Mutations in an antibody Fv modelled against a bacterial ABM domain protein

A tryptophan, bulky and aromatic, sits beside a serine, an alanine and a glycine at the end of a helix in the target, a bacterial ABM domain-containing protein. The site extends across a neighboring strand to a second helical surface.

Target: MAELNAHSDRMVFIVNCKVKDTESFKTWTKDRAAKYVYDLKETNSISYEWHISEDGTEATLIEAFVDSDSMMVRLANHGASPLAAEVHDHVEMTSVLVLGNAKQDAIEALSAWGATFHSHHAGYNREIVGPR

Starting Fv: VH: DVQLQESGPSLVKPSQTLSLTCSVTGDVTRLRVWSWIRKFPGNRLEYMGYVNQNDRTRYNPSLKSRISITRDTSKNQYYLDLNSVTTEDTATYYCANLQNFYWGQGTLVTVSA VL: DIVLTQSPATLSVTPGNSVSLSCRASQSISLKLHWYQQKSHESPRLLIKYATSLESGIPSRFRGRGRGTRFRLSINSVETEDFGMYFCQQSFSVIPTFGGGTKLEIK

Computed backbone of the complex, before any changes:
Amino acid sequence: MAELNAHSDRMVFIVNCKVKDTESFKTWTKDRAAKYVYDLKETNSISYEWHISEDGTEATLIEAFVDSDSMMVRLANHGASPLAAEVHDHVEMTSVLVLGNAKQDAIEALSAWGATFHSHHAGYNREIVGPR
Amino acid sequence: DVQLQESGPSLVKPSQTLSLTCSVTGDVTRLRVWSWIRKFPGNRLEYMGYVNQNDRTRYNPSLKSRISITRDTSKNQYYLDLNSVTTEDTATYYCANLQNFYWGQGTLVTVSA
Amino acid sequence: DIVLTQSPATLSVTPGNSVSLSCRASQSISLKLHWYQQKSHESPRLLIKYATSLESGIPSRFRGRGRGTRFRLSINSVETEDFGMYFCQQSFSVIPTFGGGTKLEIK
Repeated sequence: MAELNAHSDRMVFIVNCKVKDTESFKTWTKDRAAKYVYDLKETNSISYEWHISEDGTEATLIEAFVDSDSMMVRLANHGASPLAAEVHDHVEMTSVLVLGNAKQDAIEALSAWGATFHSHHAGYNREIVGPR
Repeated sequence: DVQLQESGPSLVKPSQTLSLTCSVTGDVTRLRVWSWIRKFPGNRLEYMGYVNQNDRTRYNPSLKSRISITRDTSKNQYYLDLNSVTTEDTATYYCANLQNFYWGQGTLVTVSA
Repeated sequence: DIVLTQSPATLSVTPGNSVSLSCRASQSISLKLHWYQQKSHESPRLLIKYATSLESGIPSRFRGRGRGTRFRLSINSVETEDFGMYFCQQSFSVIPTFGGGTKLEIK
């Protein structure tokens, strides 16, 4: 049961990007990147979603994880994958935001990428039930 | 497109502070981490450290208390200060962003009496 | 520190022949290994990112291979503009490190 203002280990990773080529980005994210990550079957990765601006020149990747350790597994699997190089052909990151109670190892690793960290404060999450 | 350009003195005396500036031009919104790297005579490269957009720093332990990397966002510049230099600090110094593989042209700094 | 050991230190080659350069890491760095070329008085030029991915604008005669601790850079049919220094660099750790370099010179 999701309680209001309960402790949360949930992590959210938000990356804003500039898109290098709109049509190749759309194809690559849909047919290659999302499929590759989906097929890894990372059970503690809740979501992996690309969003694109109206004119196709900007994008946001948002990922959610059950906890900080699960986020670090996702980052390690990314670094060991062909996507690590391929993503540079499609986007340039402009910001990295990490939401949740990140552990020290995540803070150290992601600070080298210029990440901003905001710890969990309040609210609730009903992802399983589907909010309205 | 981002360009990085080093500037500063080419000659520094031992025991002084080596101070360099990196000027960043072009689409500066692409950078969130600002780094310094040096190449010694004999071609050994050493990553010196970074400062990020939250002013968090990480320095190579070999340089510990001698190094300071700072930035001035109003000027799109970031800086290297290396204290108490010796002749072993003679090197070509590069400003860089390795996340996106950007390098400056490099500036040779000779530490000599 | 993750030590990158490059070999050989110097490689002499006649233009038109092919060469292979080695970079060995002291621990696994997965695919987080990058190759640069550096000519005299120039900044490093990225050739290969993430072990195998050719950088845009780099000739296809350059090829990267490897994963884990053993990496190679191949140059098929070396051209005169290819002579210079070659460095590997790892991005696995927060403080990156570089190999000692391989000098590619005309035979």

Numbering runs sequentially along each chain and follows no antibody convention. Binder residues are labelled heavy-chain or light-chain, and unlabelled residues belong to the target. The heavy chain initially covers Trp113 and the strand around Glu92, while the light chain lies mainly against Gly79 to His88. Every structure here, and every gain, loss or tie, is estimated by computation rather than measured. Each variant is compared with the reference, the best design up to that point.

(1) Heavy-chain Tyr50Leu is combined with light-chain Tyr50Glu. The heavy-chain tyrosine rests against Ser111 and Ala112 and hydrogen-bonds to the Ala112 backbone. The light-chain tyrosine covers Ala84, Ala85 and His88, with a hydrogen bond to the histidine. Predicted affinity decreases sharply, and the model finds no reliable binding geometry. Leucine lacks a hydrogen-bonding side chain, and glutamate brings charge to an alanine patch, so either could be responsible.

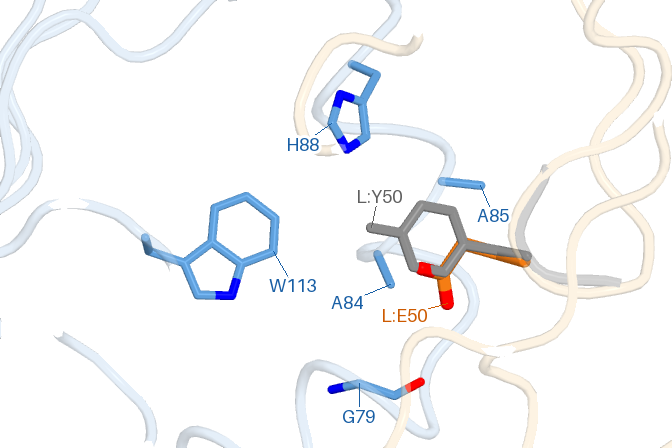
Light-chain Tyr50Glu, overlaid on the reference pose near Ala84, Ala85 and His88, with the old side chain gray, the new one orange and target residues blue. The close-ups each come from a single predicted structure, whose polar contacts are dashed; some don't hold up in repeat predictions, and the text doesn't count them.

(2) Heavy-chain Tyr50His accompanies light-chain Tyr50Glu, replacing the same tyrosines at Ala112 and His88. The variant is far inferior by the score, again without a dependable pose. Histidine is aromatic and polar but may be too short to reach the Ala112 backbone. The glutamate, common to both variants, could equally be the cause.

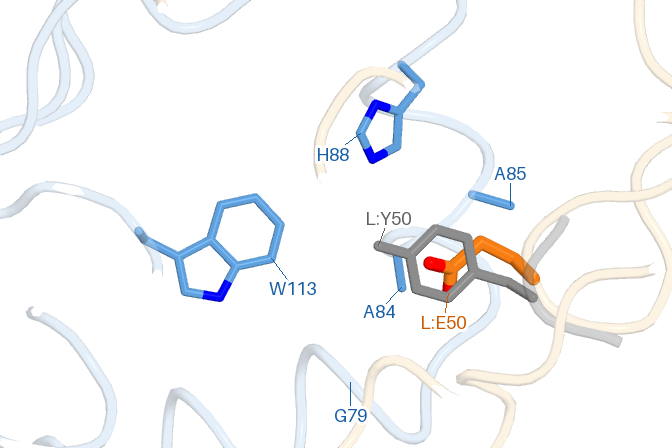
Light-chain Tyr50Glu, superimposed on the reference pose beside Ala84, Ala85 and His88.

(3) Heavy-chain Tyr50Ser removes the ring at Ser111 and Ala112, while light-chain Ser53Met replaces a residue that grazes Ala85. The pair is predicted to be strongly deleterious, and its placement on the target is uncertain. Since light-chain Tyr50 is intact here, suspicion falls on the loss of the heavy-chain tyrosine, although the methionine may contribute.

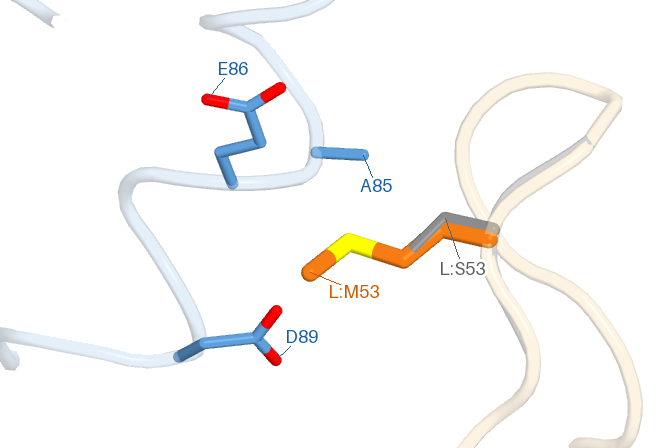
Light-chain Ser53Met, overlaid on the reference pose near Ala85, Glu86 and Asp89.

(4) Heavy-chain Arg30Pro replaces a CDR-H1 residue that lies against Glu92 and forms a salt bridge with it. This variant outperforms the starting design in silico and becomes the reference. Proline still touches Glu92, without the ion pair. The Thr116 hydrogen bond passes from heavy-chain Gln53 to heavy-chain Asn54, and heavy-chain Arg32 loses its bond to the Thr94 backbone. These contacts do not explain the gain, though a compact residue may suit the loop better.

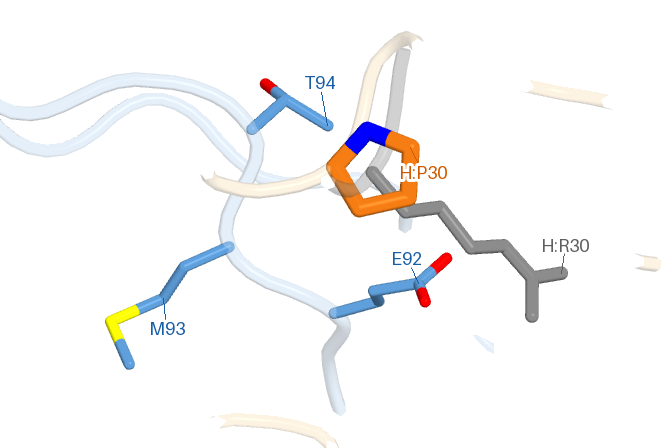
Heavy-chain Arg30Pro beside Glu92, Met93 and Thr94.

(5) Heavy-chain Asn52Gln lengthens a CDR-H2 side chain that hydrogen-bonds to the Ser111 backbone. By the model, the variant is less likely to bind. Glutamine instead meets Gly114 and bonds to the Ala115 backbone, while heavy-chain Leu31 gains contact with Thr94. The extra methylene apparently carries the amide past its original partner, and the new contacts do not compensate.

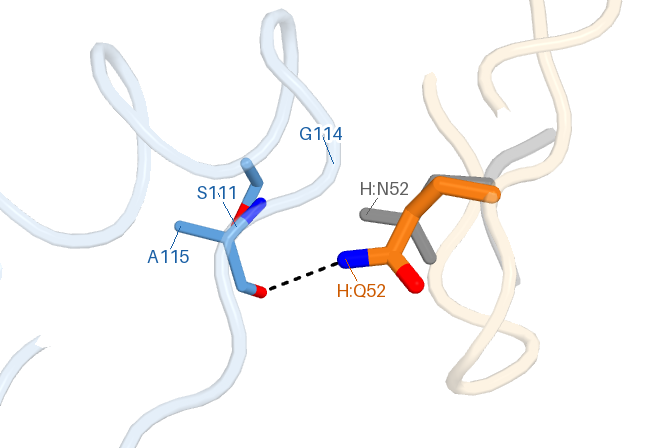
Heavy-chain Asn52Gln with Ser111, Gly114 and Ala115.

(6) Heavy-chain Phe101Tyr alters a ring that only brushes His88, and light-chain Tyr50Asp removes the ring covering Ala84, Ala85 and His88. Predicted affinity decreases. The new tyrosine remains peripheral. Aspartate keeps the alanine contacts and bonds to the Ala85 backbone but no longer reaches His88. A short, charged group on this largely nonpolar patch is the likelier cause, though it is not tested alone.

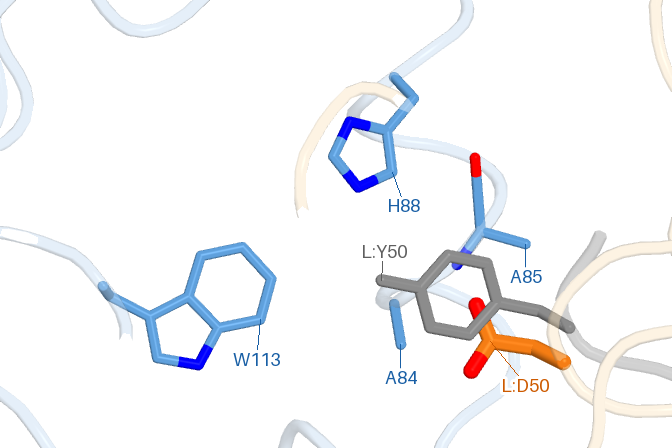
Light-chain Tyr50Asp with Ala84, Ala85, His88 and Trp113.

(7) Heavy-chain Val33Pro changes a residue seated against Ala112 and Trp113, and light-chain Ser53Asn changes one at the margin of Ala85. The variant underperforms by a wide margin in silico. Proline retains the valine's partners and asparagine sits closer against Ala85, so the contacts offer no explanation. Proline might distort the end of CDR-H1, as it restricts the backbone and lacks an amide hydrogen.

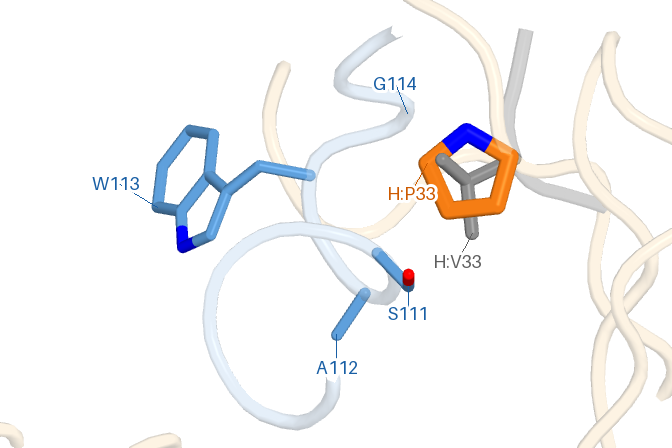
Heavy-chain Val33Pro near Ala112, Trp113 and Gly114.

(8) Heavy-chain Pro30Ala replaces the proline resting on Glu92. The mutation is predicted to be essentially neutral, and the reference keeps proline. Alanine makes the same contact, which suggests that the earlier gain owes more to removing the long, charged arginine than to the rigidity of proline.

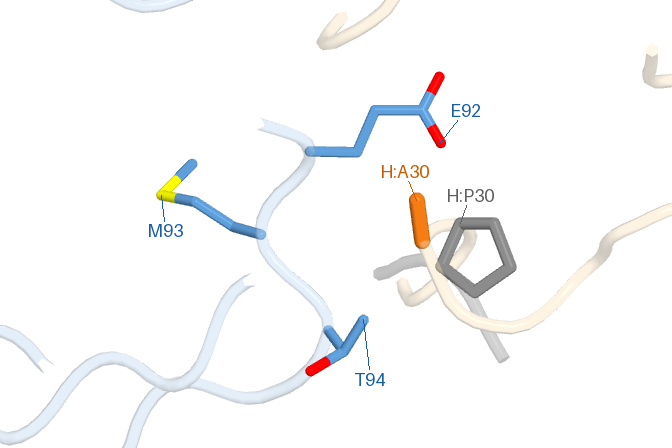
Heavy-chain Pro30Ala beside Glu92, Met93 and Thr94.

(9) Heavy-chain Tyr50Ile replaces the tyrosine bonded to the Ala112 backbone, and light-chain Leu31Phe enlarges a residue that skims Gly79 to Pro82. The model rates binding as much less likely and settles on no trustworthy pose. Leucine, histidine, serine and isoleucine at heavy-chain position 50 all share this result. The tyrosine's ring and hydroxyl therefore appear important, although a second mutation is present each time.

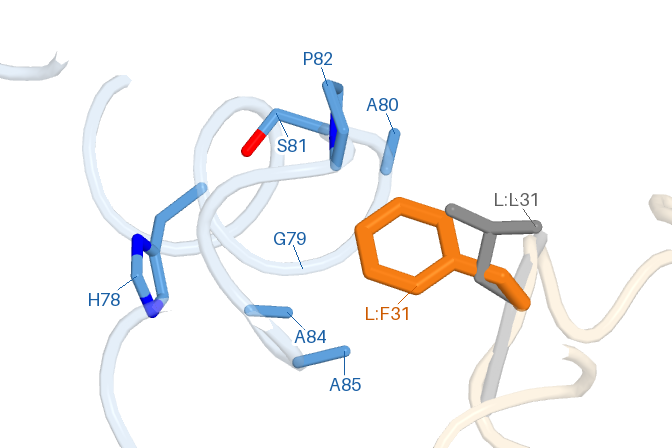
Light-chain Leu31Phe, laid over the reference pose near Gly79, Ala80, Ser81 and Pro82.

(10) Light-chain Ser30Asn and Leu31Lys change adjacent CDR-L1 residues, the serine lying against Ala80 and the leucine lightly touching Gly79 to Pro82. The variant is inferior by the score. Asparagine maintains the Ala80 contact, whereas lysine finds no lasting partner. This uncharged stretch probably offers little to a lysine, but the larger asparagine may also carry a cost.

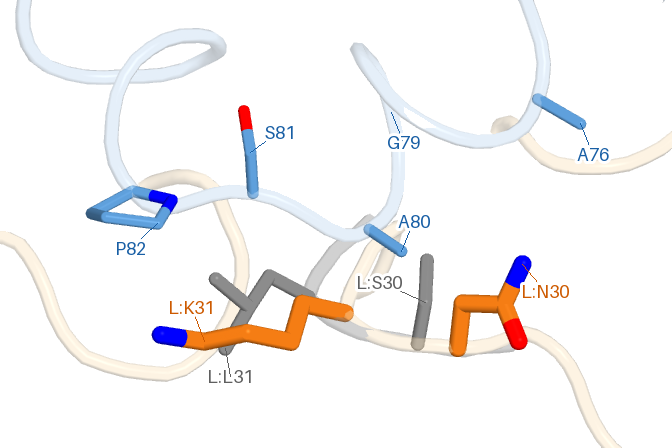
Light-chain Ser30Asn and Leu31Lys near Gly79, Ala80, Ser81 and Pro82.

(11) Heavy-chain Arg58Lys alters the salt-bridge partner of Glu108, and light-chain Lys49Phe replaces a framework residue lying against His88. Together they are predicted to be deleterious. Lysine preserves the salt bridge, phenylalanine contacts Ala85 and His88, and heavy-chain Arg32 gains contact with Met93. The decline is not evident from these contacts. Lysine may pair less well than arginine, or the light chain may miss a positive charge near Asp89.

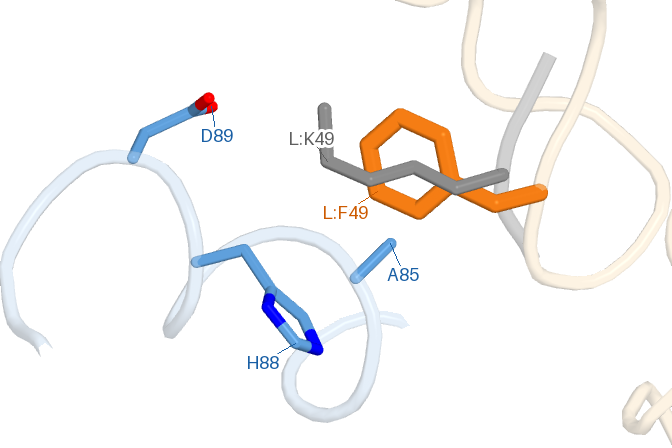
Light-chain Lys49Phe with Ala85, His88 and Asp89.

(12) Heavy-chain Arg58Ala truncates the arginine paired with Glu108, and light-chain Ser30Gly removes the side chain resting on Ala80. The variant underperforms in silico. Alanine has no stable target contact and glycine only grazes Ala80, although heavy-chain Arg56 now meets Ile107. Both the lost salt bridge and the looser CDR-L1 contact are plausible causes.

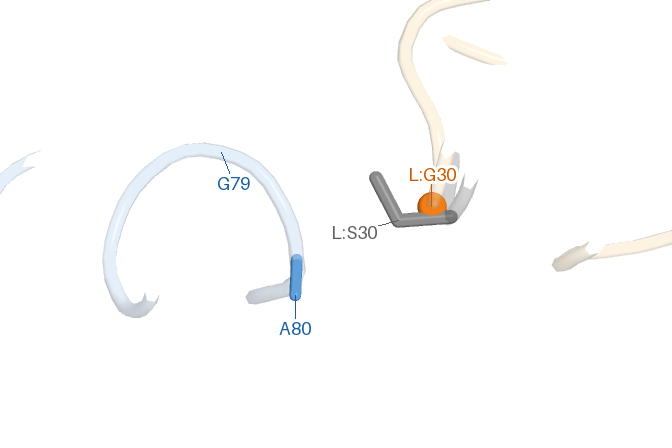
Light-chain Ser30Gly beside Gly79 and Ala80.

(13) Heavy-chain Thr29Asn replaces a residue hydrogen-bonded to Lys18, and heavy-chain Asn100Tyr replaces a CDR-H3 residue that scarcely reaches Glu92. Predicted affinity increases, and both mutations enter the reference. Asparagine contacts Thr94, tyrosine lies across His88 and Glu92, and each hydrogen-bonds to the Met93 backbone. Heavy-chain Leu31 also settles against Thr94 and Gly114, and heavy-chain Arg32 forms a salt bridge with Glu92. Fuller engagement of the strand probably underlies the gain, which cannot be assigned to either mutation alone.

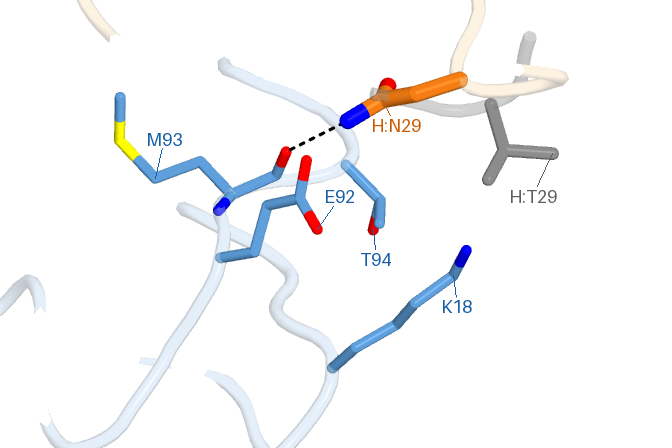
Heavy-chain Thr29Asn with Lys18, Glu92, Met93 and Thr94.

(14) Heavy-chain Val28Thr changes a residue with no persistent target contact, and light-chain Lys32Met changes one that lies on Gly79. The variant is superior by the score and is adopted as the reference. Threonine stays off the target and methionine keeps the Gly79 contact, so no new interaction accounts for the result. Methionine may spare the cost of burying an unpaired charge, or threonine may help its loop indirectly.

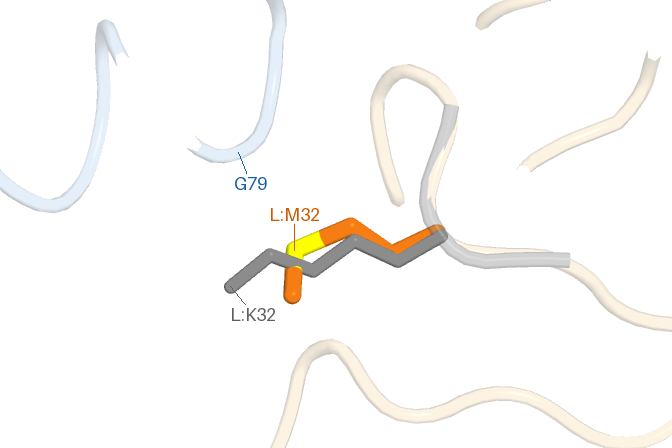
Light-chain Lys32Met beside Gly79.

(15) Heavy-chain Val33Leu adds a carbon to the side chain seated against Ala112 and Trp113. Predicted affinity decreases steeply. Leucine touches Ala112 but loses Trp113, and heavy-chain Tyr50 loses its contact with Ser111. Taken with the proline variant, this suggests a closely fitted position that needs the compact, β-branched shape of valine as well as its hydrophobicity.

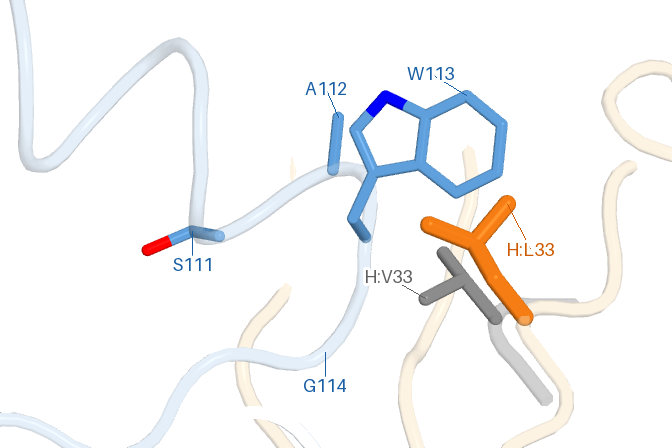
Heavy-chain Val33Leu near Ser111, Ala112 and Trp113.

(16) Light-chain Ser30Gly, now alone, removes the side chain that meets Ala80. It is predicted to be strongly deleterious. Glycine makes only glancing contact with Gly79 and Ala80, while light-chain Leu31 gains a backbone hydrogen bond to Gly79 and contact with Ser81. Light-chain Lys49 leaves His88, and heavy-chain Asp27 approaches the like-charged Glu92. A more flexible CDR-L1 may let the whole Fv shift. Glycine could thus also account for the milder decline in variant 12, which has a different reference, leaving the role of heavy-chain Arg58 unresolved.

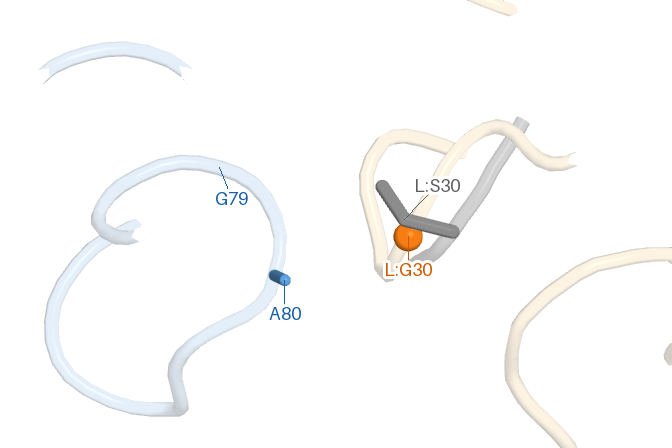
Light-chain Ser30Gly with Gly79 and Ala80.

(17) Heavy-chain Gln99Leu replaces a residue that lies against Trp113 and hydrogen-bonds to the Ala112 backbone, and light-chain Val94Pro replaces one touching Glu108. By the model, binding becomes less likely. Leucine keeps Trp113 without the hydrogen bond, and proline keeps Glu108. Heavy-chain Arg32 loses its Glu92 salt bridge, while heavy-chain Pro30 gains Thr94 and light-chain Tyr50 regains its contact and hydrogen bond with His88. The lost polar interactions may outweigh these gains, though the proline's share is unknown.

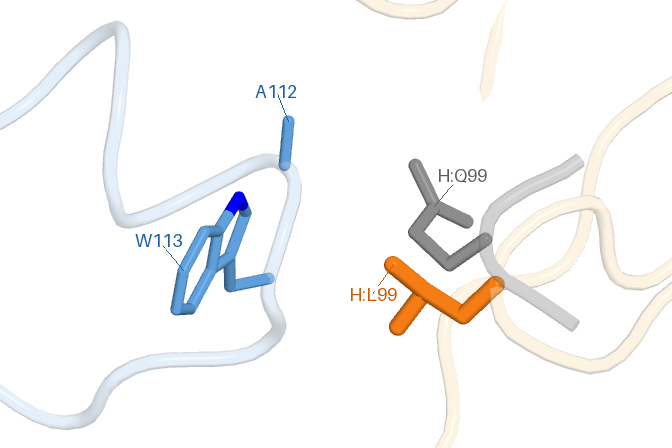
Heavy-chain Gln99Leu beside Ala112 and Trp113.

The best design is variant 14, which carries heavy-chain Val28Thr, Thr29Asn, Arg30Pro and Asn100Tyr together with light-chain Lys32Met. It far outperforms the starting design in silico, and its interface is modelled with confidence.

Final Fv: VH: DVQLQESGPSLVKPSQTLSLTCSVTGDTNPLRVWSWIRKFPGNRLEYMGYVNQNDRTRYNPSLKSRISITRDTSKNQYYLDLNSVTTEDTATYYCANLQYFYWGQGTLVTVSA VL: DIVLTQSPATLSVTPGNSVSLSCRASQSISLMLHWYQQKSHESPRLLIKYATSLESGIPSRFRGRGRGTRFRLSINSVETEDFGMYFCQQSFSVIPTFGGGTKLEIK

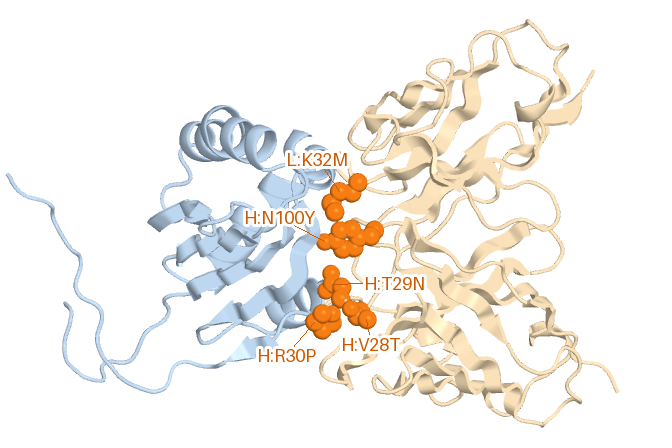
The final complex, with the target pale blue, the binder pale orange and side chains that differ from the start shown as orange spheres.

The predictions favor a binder that fits closely around Ser111 to Gly114 and hydrogen-bonds to the exposed backbone there. In the heavy chain, this means valine at 33 against Trp113, tyrosine at 50 and glutamine at 99 for the Ala112 backbone, and the short amide of asparagine at 52 for Ser111. Evidence is most direct for positions 33 and 52, which are tested singly. Along the Glu92 strand, the favored heavy chain has asparagine at 29 and tyrosine at 100 to engage the Met93 backbone, leucine at 31 for packing, and proline or alanine at 30. Its arginines at 32 and 58 pair with Glu92 and Glu108.

On the Gly79 to His88 surface, the predictions favor mostly uncharged light-chain residues: serine at 30, leucine at 31, methionine at 32 and tyrosine at 50, with lysine retained at 49 beside His88. They argue against glycine at light-chain 30, longer side chains at heavy-chain 33 and 52, and a return to arginine at heavy-chain 30. On evidence from paired mutations, they also disfavor replacing heavy-chain Tyr50, placing proline at heavy-chain 33, and setting an acidic residue against Ala84 and Ala85.